# An antibody Fv against maize nitrate reductase

A lysine stood out at this site on the FAD-binding domain of maize nitrate reductase [NADH] 1. Rising from a strand beside a patch of leucines, it offered both a charged tip and a hydrocarbon stem.

Target sequence: REKIHCRLVGKKELSRDVRLFRFSLPSPDQVLGLPIGKHIFVCASIEGKLCMRAYTPTSMVDEIGHFDLLVKVYFKNEHPKFPNGGLMTQYLDSLPVGSYIDVKGPLGHVEYT

Starting antibody Fv: VH: QVQLVQSGAEVKKPGASVKVSCKGSGYTSFNQIIHWVRQAPGQRLEWIGEIFTLLAIAKYNQKFKGRVTLTVDISASTAYMELSSLRSEDTAVYYCAREWFRMNLSWFDIWGQGTLVTVSS VL: DVVMTQSPLSLPVTPGEPASISCRSSQSLVNSDGNILLNWYLQKPGQSPQLLIYGATNRFSGVPDRFSGSGSGTDFTLKISRVEAEDVGVYYCMQTLQNPWTFGQGTKVEIK

This is the structural model for those sequences.
Amino acid sequence: REKIHCRLVGKKELSRDVRLFRFSLPSPDQVLGLPIGKHIFVCASIEGKLCMRAYTPTSMVDEIGHFDLLVKVYFKNEHPKFPNGGLMTQYLDSLPVGSYIDVKGPLGHVEYT
Amino acid sequence: QVQLVQSGAEVKKPGASVKVSCKGSGYTSFNQIIHWVRQAPGQRLEWIGEIFTLLAIAKYNQKFKGRVTLTVDISASTAYMELSSLRSEDTAVYYCAREWFRMNLSWFDIWGQGTLVTVSS
Amino acid sequence: DVVMTQSPLSLPVTPGEPASISCRSSQSLVNSDGNILLNWYLQKPGQSPQLLIYGATNRFSGVPDRFSGSGSGTDFTLKISRVEAEDVGVYYCMQTLQNPWTFGQGTKVEIK
């Protein structure tokens, strides 16, 4: 399956550890086309390792040109059993606006309107 | 076609409470950041707070914390602002507004029509 | 709280003439990424506010090009190159740098 390159175009801090990330699709006329209850995979190279995590967008299938991820960030050294926290969530939180991520949708597609 | 439609005008006595509704229409799902702003007669606009509707996470202007509660009914696509212990200086038009954000910038692109709340003895 | 101060508070204008509205903030509105967290709204008589300018300089979709915003730091200006009858109303600057978000007093533009 082919990856699509999505740009981080907004980040909203909802609470200390909850973020709303907005990503643009490659074209402003595209929709994600993801059926309700399905997920995408976010792919990133983190510390030289390929990481892939599933996320369900909070945006609806009729939103055009973008999608949103609601993410709880798991910081380092906040829980003794998980000293490194969540690598992908920390990576997403560290991204400057304007950065790109790679997205795969095994159960969805992107289409033009 | 996306709109925010507010409840009608209200007249209240000092010490009472008021609950203003803000219904989103044209959405398939009510997943928004909704702000509340008021305007007393002849005064500037004043920010009250915001709510992220999907998780009901609210942030408040400290001036109103303790008297204002922001809530949401997702199934009704409706946000609510409740202001308690009303005083005459709370007489104002109350607006809800949708926040849009992009590239670390935020603005209100959709506003409700406003709800006049009058507090008089 | 960030205090926003507008001048003038009342601005009578002859149609076809330019108008200029000043807004000053009590602290810099430049964010760590260089963005300027200032917006301009117009409230026409009997209407809800509508967005004109975001990020100090960017015209919102559908806003005529006779409107322009400028400034950085603590001093900002909204200009209308040629005022039209439909531009009557109260203009507000607003900062989004920190809670609470705050507005200027408003500048009432009216035809004389």
């Amino acid at each position: 399956r082919e990856k699509i390159h999505c740009r981080l175009v907004g980040k909203k801090e909802l609470s200390r550890d909850v973020r709303l990330f907005r990503f643009s699709l490659p074209s402003p006329d595209q929709v994600l086309g993801l059926p309700i209850g399905k997920h995408i995979f976010v792919c990133a190279s983190i510390e030289g390792k390929l990481c892939m995590r599933a996320y369900t967008p909070t945006s609806m299938v009729d939103e055009i040109g973008h999608f949103d991820l609601l993410v709880k960030v798991y910081f380092k050294n906040e829980h003794p059993k998980f000293p490194n926290g969540g690598l992908m969530t920390q990576y997403l939180d560290s991204l400057p606006v304007g950065s790109y991520i790679d997205v795969k949708g095994p159960l969805g597609h992107v289409e033009y309107t | 076609q996306v709109q925010l439609v507010q409840s009608g005008a209200e007249v209240k006595k000092p010490g009472a409470s008021v609950k203003v509704s803000c219904k989103g229409s044209g959405y398939t799902s009510f997943n928004q950041i909704i702000h509340w702003v008021r305007q007393a007669p002849g005064q500037r606009l004043e920010w009250i707070g915001e709510i992220f509707t999907l998780l009901a996470i609210a942030k408040y202007n400290q001036k109103f914390k303790g008297r204002v509660t922001l809530t949401v009914d997702i199934s009704a696509s409706t946000a609510y602002m409740e202001l308690s212990s009303l005083r005459s200086e709370d007489t104002a038009v109350y607006y809800c507004a949708r926040e849009w954000f992009r590239m670390n910038l935020s603005w209100f692109d959709i506003w409700g029509q406003g709800t006049l709340v009058t507090v008089s003895s | 709280d960030v205090v926003m101060t507008q001048s003038p508070l009342s601005l009578p204008v002859t149609p076809g003439e330019p108008a200029s509205i000043s807004c000053r903030s009590s602290q810099s509105l430049v964010n760590s990424d260089g963005n300027i967290l200032l917006n301009w709204y117009l409230q026409k008589p009997g209407q809800s506010p509508q967005l004109l300018i975001y990020g100090a300089t960017n015209r919102f979709s559908g806003v005529p090009d006779r409107f322009s915003g400028s400034g950085s730091g603590t001093d900002f200006t909204l200009k209308i190159s040629r005022v039209e009858a439909e531009d009557v109303g109260v203009y507000y600057c607003m900062q989004t740098l920190q809670n609470p978000w705050t507005f200027g007093q408003g500048t009432k533009v009216e035809i004389k």

Every structure and outcome here reflects a model's prediction, not a laboratory measurement. Residues are numbered sequentially along each chain, not by an antibody scheme.

In the starting complex, heavy Glu50 and Glu99 formed salt bridges with that lysine, target Lys12. CDR-H2 covered target Leu14, Leu20 and Leu70, CDR-H3 ran along target Val9 to Lys12, and CDR-H1 met the target loop from Thr58 to Glu63. Each design was built on the best one so far, called the working design.

## CDR-H3 and CDR-H1 around target Lys12

In comparison to the starting antibody, the design carrying heavy Asn31Ser, Trp100Tyr and Phe101Leu showed a loss of predicted affinity. Heavy Phe101 had lain across target Gly10, Lys11, Lys12, Leu20 and Arg22, with a backbone hydrogen bond to Arg22, whereas leucine reached only Gly10 and Lys11. Heavy Tyr100 scarcely met target Arg22, and heavy Ser31 lost a hydrogen bond to the backbone of target Thr58. With every side chain smaller, none could be blamed alone.

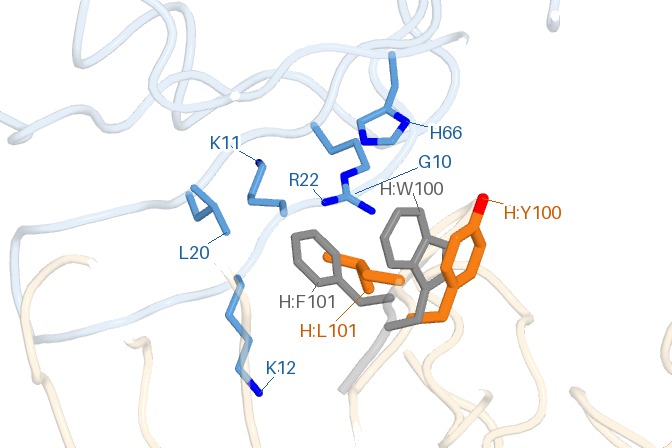
Heavy Phe101Leu and Trp100Tyr, with old side chains in gray, new ones in orange, and target Gly10, Lys11, Lys12, Leu20, Arg22 and His66 in blue. Only one of the repeated predictions is pictured each time, with dashes for its possible hydrogen bonds; some don't hold up in repeat predictions, and the text doesn't count them.

Relative to the starting antibody, heavy Ile33Thr and Phe101Tyr greatly weakened the predicted association. The model could not place this design reliably, so its contacts were unknown. Both original residues had rested against target Lys12, and hydroxyl groups may have been unwelcome along its nonpolar stem.

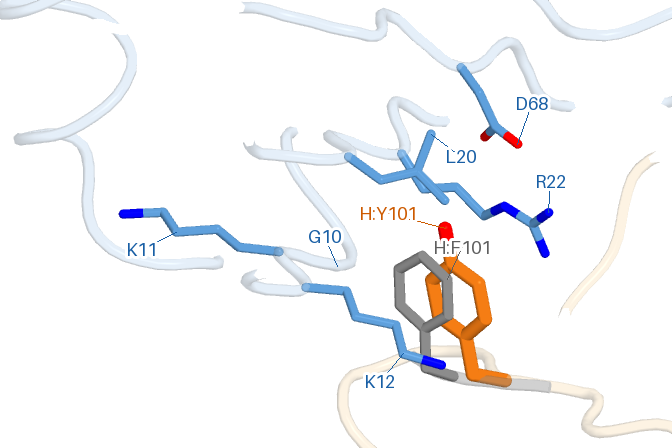
Heavy Phe101Tyr with target Gly10, Lys12, Leu20, Arg22 and Asp68.

The variant with heavy Ser29Asn, Ile33Leu and Arg102Tyr looked like a better binder in the prediction and became the working design. Heavy Leu33 still leaned on target Lys12, heavy Tyr102 took over the contact with target Val9, and heavy position 29 had no stable partner before or after. The unchanged partners left the gain unexplained, although an aromatic ring might suit valine better than a charged arginine does.

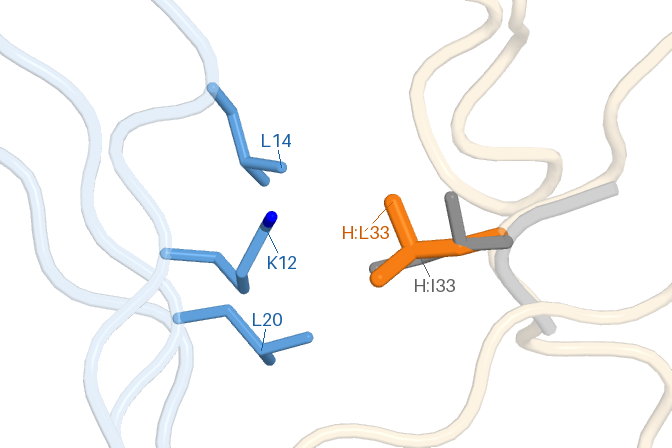
Heavy Ile33Leu with target Lys12, Leu14 and Leu20.

When heavy Asn31Ala and light Asp33Gln were tried, modelled binding rose slightly, and both were carried forward. Alanine could not keep the side-chain hydrogen bond to the backbone of target Thr58, but heavy Asn29 took it up, and heavy Met103 reached target Arg7. Light position 33, in CDR-L1, made no lasting contact in either form, so any contribution from it was probably indirect.

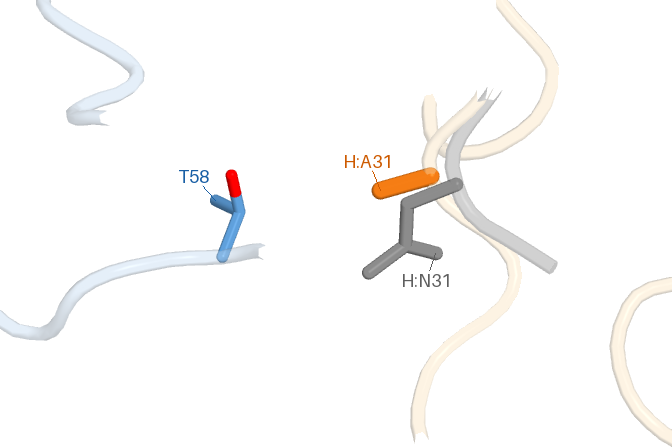
Heavy Asn31Ala with target Thr58.

In comparison to the working design, the binder carrying heavy Glu99Phe and Phe101Trp showed a large loss of predicted affinity. Heavy Phe99 only grazed target Lys12, where glutamate had made a salt bridge. Heavy Trp101 kept target Gly10, Leu20 and Arg22 but lost Lys11, Lys12 and the backbone hydrogen bond. Either the missing charge partner or the bulkier ring could have been responsible.

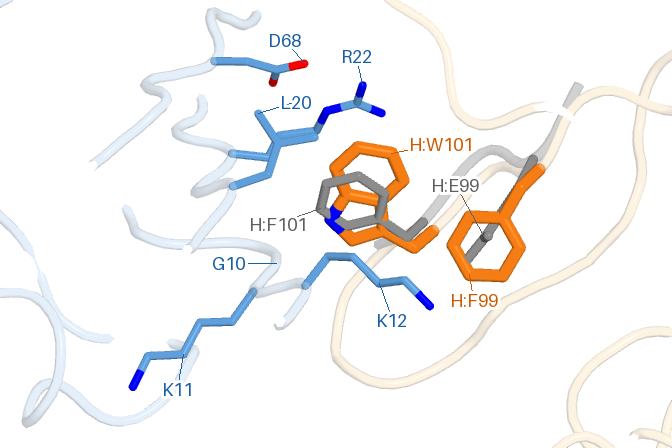
Heavy Glu99Phe and Phe101Trp with target Gly10, Lys11, Lys12, Leu20 and Arg22.

## CDR-H3 beside target Arg22 and Val9

Relative to the working design, heavy Gly26Asn and Trp100Gln did not appreciably alter the predicted association and were not kept. Heavy Trp100 had lain against target Arg22 and Glu63, and glutamine hydrogen bonded to both instead. Beside these charged residues, polar bonds seemed able to stand in for aromatic packing. Heavy position 26 stayed at the fringe of the site.

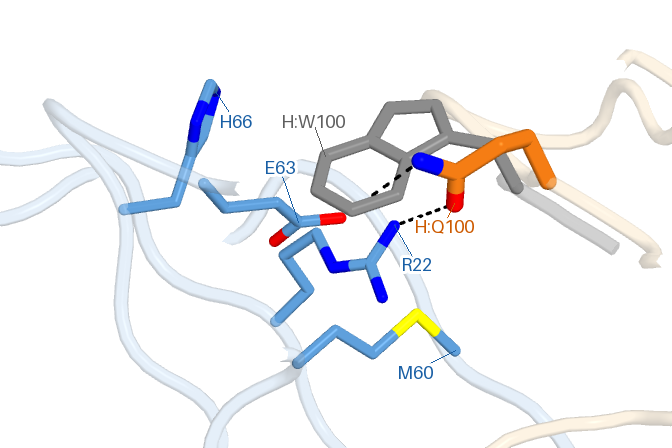
Heavy Trp100Gln with target Arg22, Met60, Glu63 and His66.

The variant with heavy Trp100Tyr and Met103Tyr looked like neither a better nor a worse binder in the model, so the working design stood. Heavy Tyr100 left target Arg22, touched Val61 and hydrogen bonded to Glu63. Heavy Tyr103 still covered target Val9 and Val97, added Gly98 and hydrogen bonded to Arg7. Its backbone also stayed paired with that of target Val9, a bond that requires no particular side chain.

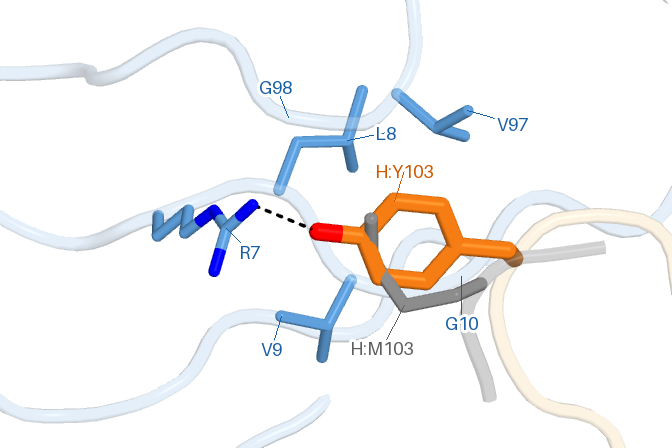
Heavy Met103Tyr with target Arg7, Val9, Val97 and Gly98.

## The leucine patch and its neighboring strands

With heavy Thr28Val, Asn29Tyr and Phe52Leu, modelled binding dropped. In CDR-H2, heavy Phe52 had spanned target Leu14, Leu20 and Leu70, and the smaller leucine missed Leu20. The CDR-H1 substitutions removed hydrogen bonds to target Asp62 and the Thr58 backbone, with heavy Tyr29 settling on target Ile36 instead. Thinner hydrophobic cover and lost polar contacts were both plausible causes.

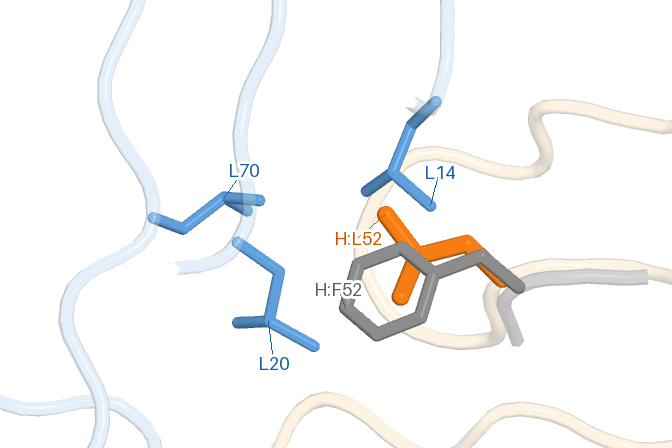
Heavy Phe52Leu with target Leu14, Leu20 and Leu70.

In comparison to the working design, the binder carrying heavy Leu54His and Asn104Val showed a steep loss of expected affinity. Histidine kept leucine's contact with target Thr58 and added a hydrogen bond to its backbone, while heavy Val104 came away from target Val97. These modest changes did not explain so large a fall. Burying a polar ring, or constraining CDR-H3 with a branched residue, may have carried a cost.

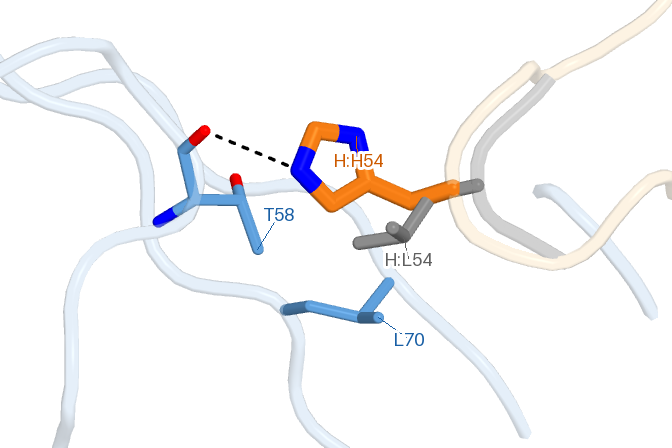
Heavy Leu54His with target Thr58 and Leu70.

Relative to the working design, heavy Trp100Tyr, Phe101Leu and Ser106Ala sharply weakened the computed association. Heavy Leu101 again fell short of target Leu20 and Arg22, heavy Tyr100 only brushed Arg22, and heavy Ala106 lost a faint contact with target Lys12. Since Trp100Tyr had been tolerated in other company, suspicion fell on the leucine. A flat ring can lie close over a glycine such as target Gly10 and still reach the next strand.

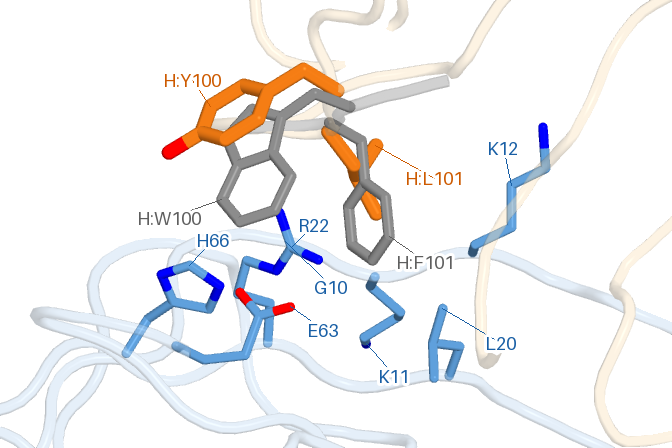
Heavy Phe101Leu and Trp100Tyr with target Gly10, Lys12, Leu20, Arg22 and Glu63.

The variant with heavy Tyr102Thr and light Ile36Thr looked like a worse binder in the prediction. The short heavy Thr102 hardly reached target Val9, which tyrosine had covered, and neighboring heavy Phe101 slipped off target Lys11. This suggested that Val9 needed a larger partner. Light position 36 had no stable target contact before or after, though an indirect effect remained possible.

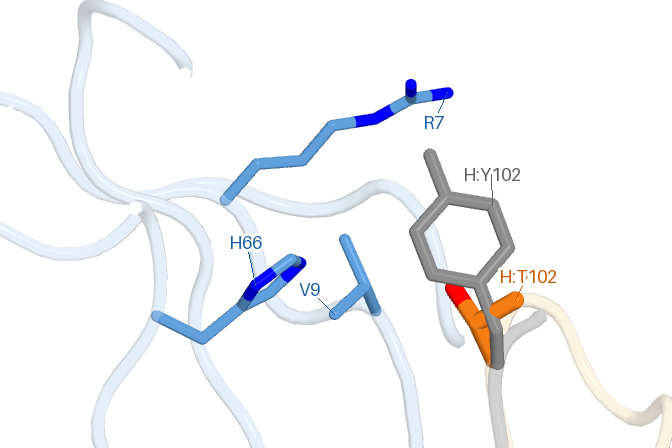
Heavy Tyr102Thr with target Arg7, Val9 and His66.

When heavy Thr28Ser and Met103Phe were tried, modelled binding held about steady, and neither was retained. Heavy Ser28 hydrogen bonded to the backbone of target Val61, where threonine had bonded to Asp62. Heavy Phe103 traded target Arg7 for Gly98 while keeping Val9, Val97 and the backbone pairing. The valines apparently accepted a ring about as readily as a flexible methionine.

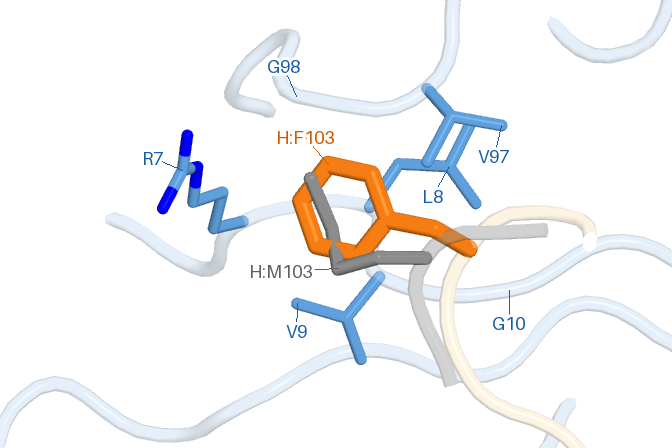
Heavy Met103Phe with target Arg7, Val9, Val97 and Gly98.

In comparison to the working design, the binder carrying heavy Phe52Ile and Lys59His showed a loss of computed affinity. Within the target's leucine patch, heavy Ile52 reached only Leu14, and heavy His59 lost lysine's hydrogen bond to the backbone of target Glu13. The antibody also shifted, and heavy Ile57 left target Leu14. Shorter side chains may have let CDR-H2 slide from its seat.

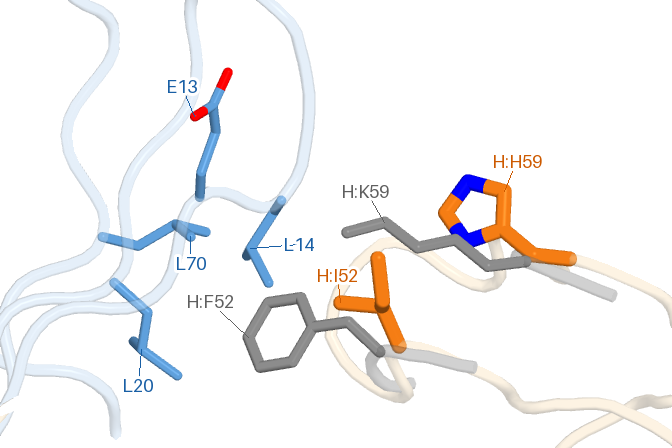
Heavy Phe52Ile and Lys59His with target Glu13, Leu14, Leu20 and Leu70.

Relative to the working design, heavy Tyr27Lys and Phe101Gln greatly weakened the predicted association. Of the broad target surface beneath heavy Phe101, glutamine retained only Lys12. Heavy Tyr27 had merely skimmed target Asp62, and lysine found no partner. The likelier cause was therefore the exchange of a well-packed ring for a flexible polar chain.

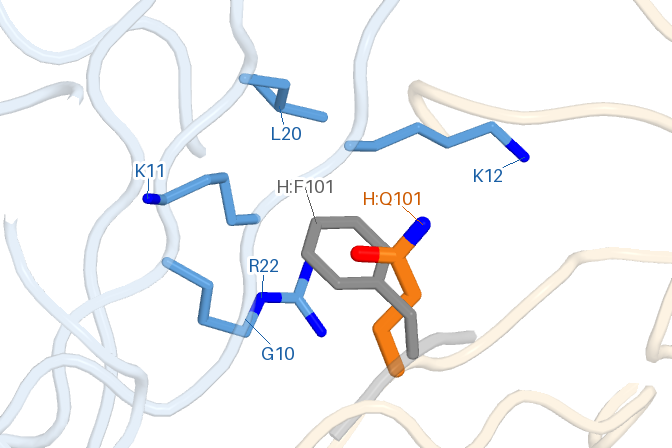
Heavy Phe101Gln with target Gly10, Lys11, Lys12, Leu20 and Arg22.

## The target loops at Thr58 and Val97

The variant with heavy Asn29Ser and Asn104Gly looked like a slightly better binder in the model and became the working design. Heavy Ser29 gave up the hydrogen bond to the backbone of target Thr58, and heavy Gly104 gave up target Val97, so the contacts did not explain the gain. Glycine may have eased the bend of CDR-H3. The result also suggested that losing Val97 had not by itself sunk the design containing heavy Val104.

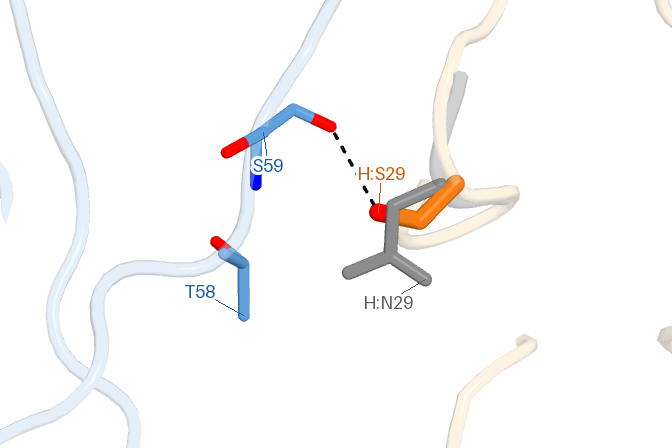
Heavy Asn29Ser with target Thr58 and Ser59.

With heavy Trp100Asn and Met103Ile, modelled binding dropped. Heavy Asn100 replaced packing against target Arg22 with a hydrogen bond, and heavy Ile103 kept target Val9 and Val97 but lost Arg7. Similar contact changes had been harmless in the design with heavy Gln100, so the cause was unclear. Asparagine's shorter reach and isoleucine's branching near the backbone were both candidates.

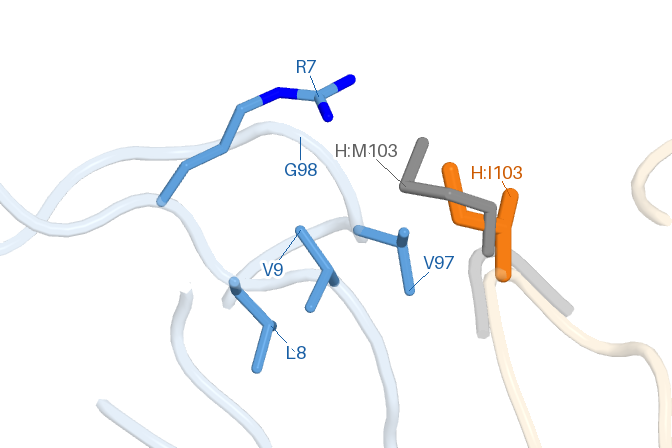
Heavy Met103Ile with target Arg7, Val9 and Val97.

In comparison to the working design, the binder carrying heavy Phe52Met and Met103Trp showed a large loss of predicted affinity. Heavy Met52 missed target Leu20, as leucine and isoleucine had, and heavy Ser106 lost a hydrogen bond to target Lys12. Heavy Trp103 kept methionine's partners and added target Gly98. The missing phenyl ring was a plausible cause, though tryptophan's bulk may also have disturbed CDR-H3.

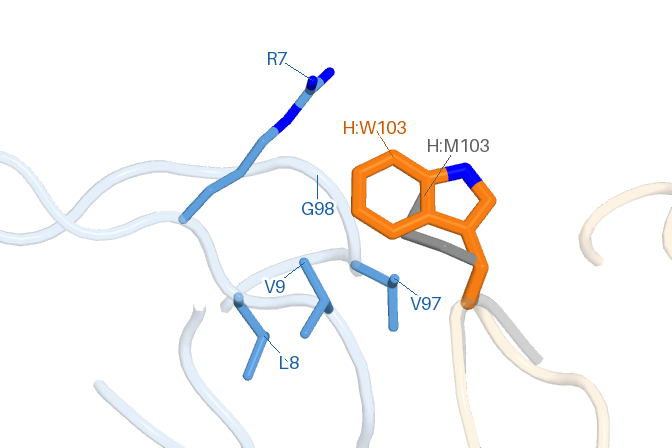
Heavy Met103Trp with target Arg7, Val9, Val97 and Gly98.

## The interface as a whole

The best design carried heavy Asn31Ala, Ile33Leu, Arg102Tyr and Asn104Gly with light Asp33Gln, heavy position 29 having returned to serine. It was predicted to bind far better than the starting antibody, and its interface was modelled with confidence.

Final sequence: VH: QVQLVQSGAEVKKPGASVKVSCKGSGYTSFAQLIHWVRQAPGQRLEWIGEIFTLLAIAKYNQKFKGRVTLTVDISASTAYMELSSLRSEDTAVYYCAREWFYMGLSWFDIWGQGTLVTVSS VL: DVVMTQSPLSLPVTPGEPASISCRSSQSLVNSQGNILLNWYLQKPGQSPQLLIYGATNRFSGVPDRFSGSGSGTDFTLKISRVEAEDVGVYYCMQTLQNPWTFGQGTKVEIK

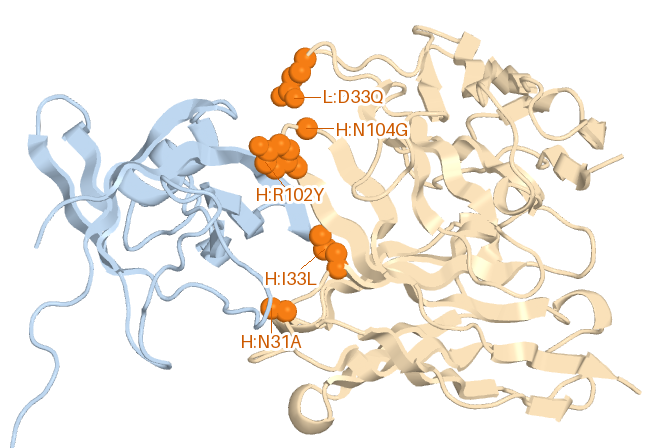
The final complex, with the target in pale blue, the antibody in pale orange, and side chains that differ from the start as orange spheres.

The predictions favored a heavy-chain interface built on phenylalanines: Phe101 over target Gly10, Lys12, Leu20 and Arg22, and Phe52 across the target's leucine patch, flanked by nonpolar heavy Leu54, Leu55 and Ile57. Target Lys12 was best served by an acid at heavy 99, a hydroxyl at heavy 106 and leucine at heavy 33, with heavy Lys59 bonding to the adjacent backbone. Target Val9 favored tyrosine at heavy 102 and backbone pairing with heavy 103, where methionine, phenylalanine and tyrosine all appeared acceptable. Heavy 100 tolerated tryptophan, tyrosine or glutamine, and heavy 29, 31 and 104 could be small.

Because substitutions always came in groups, each preference remained an inference. The predictions disfavored every design that replaced either phenylalanine, even with a close relative. They also counted against designs that removed the charge at heavy 99, shortened heavy 102, put isoleucine or tryptophan at heavy 103, or paired histidine at heavy 54 with valine at heavy 104.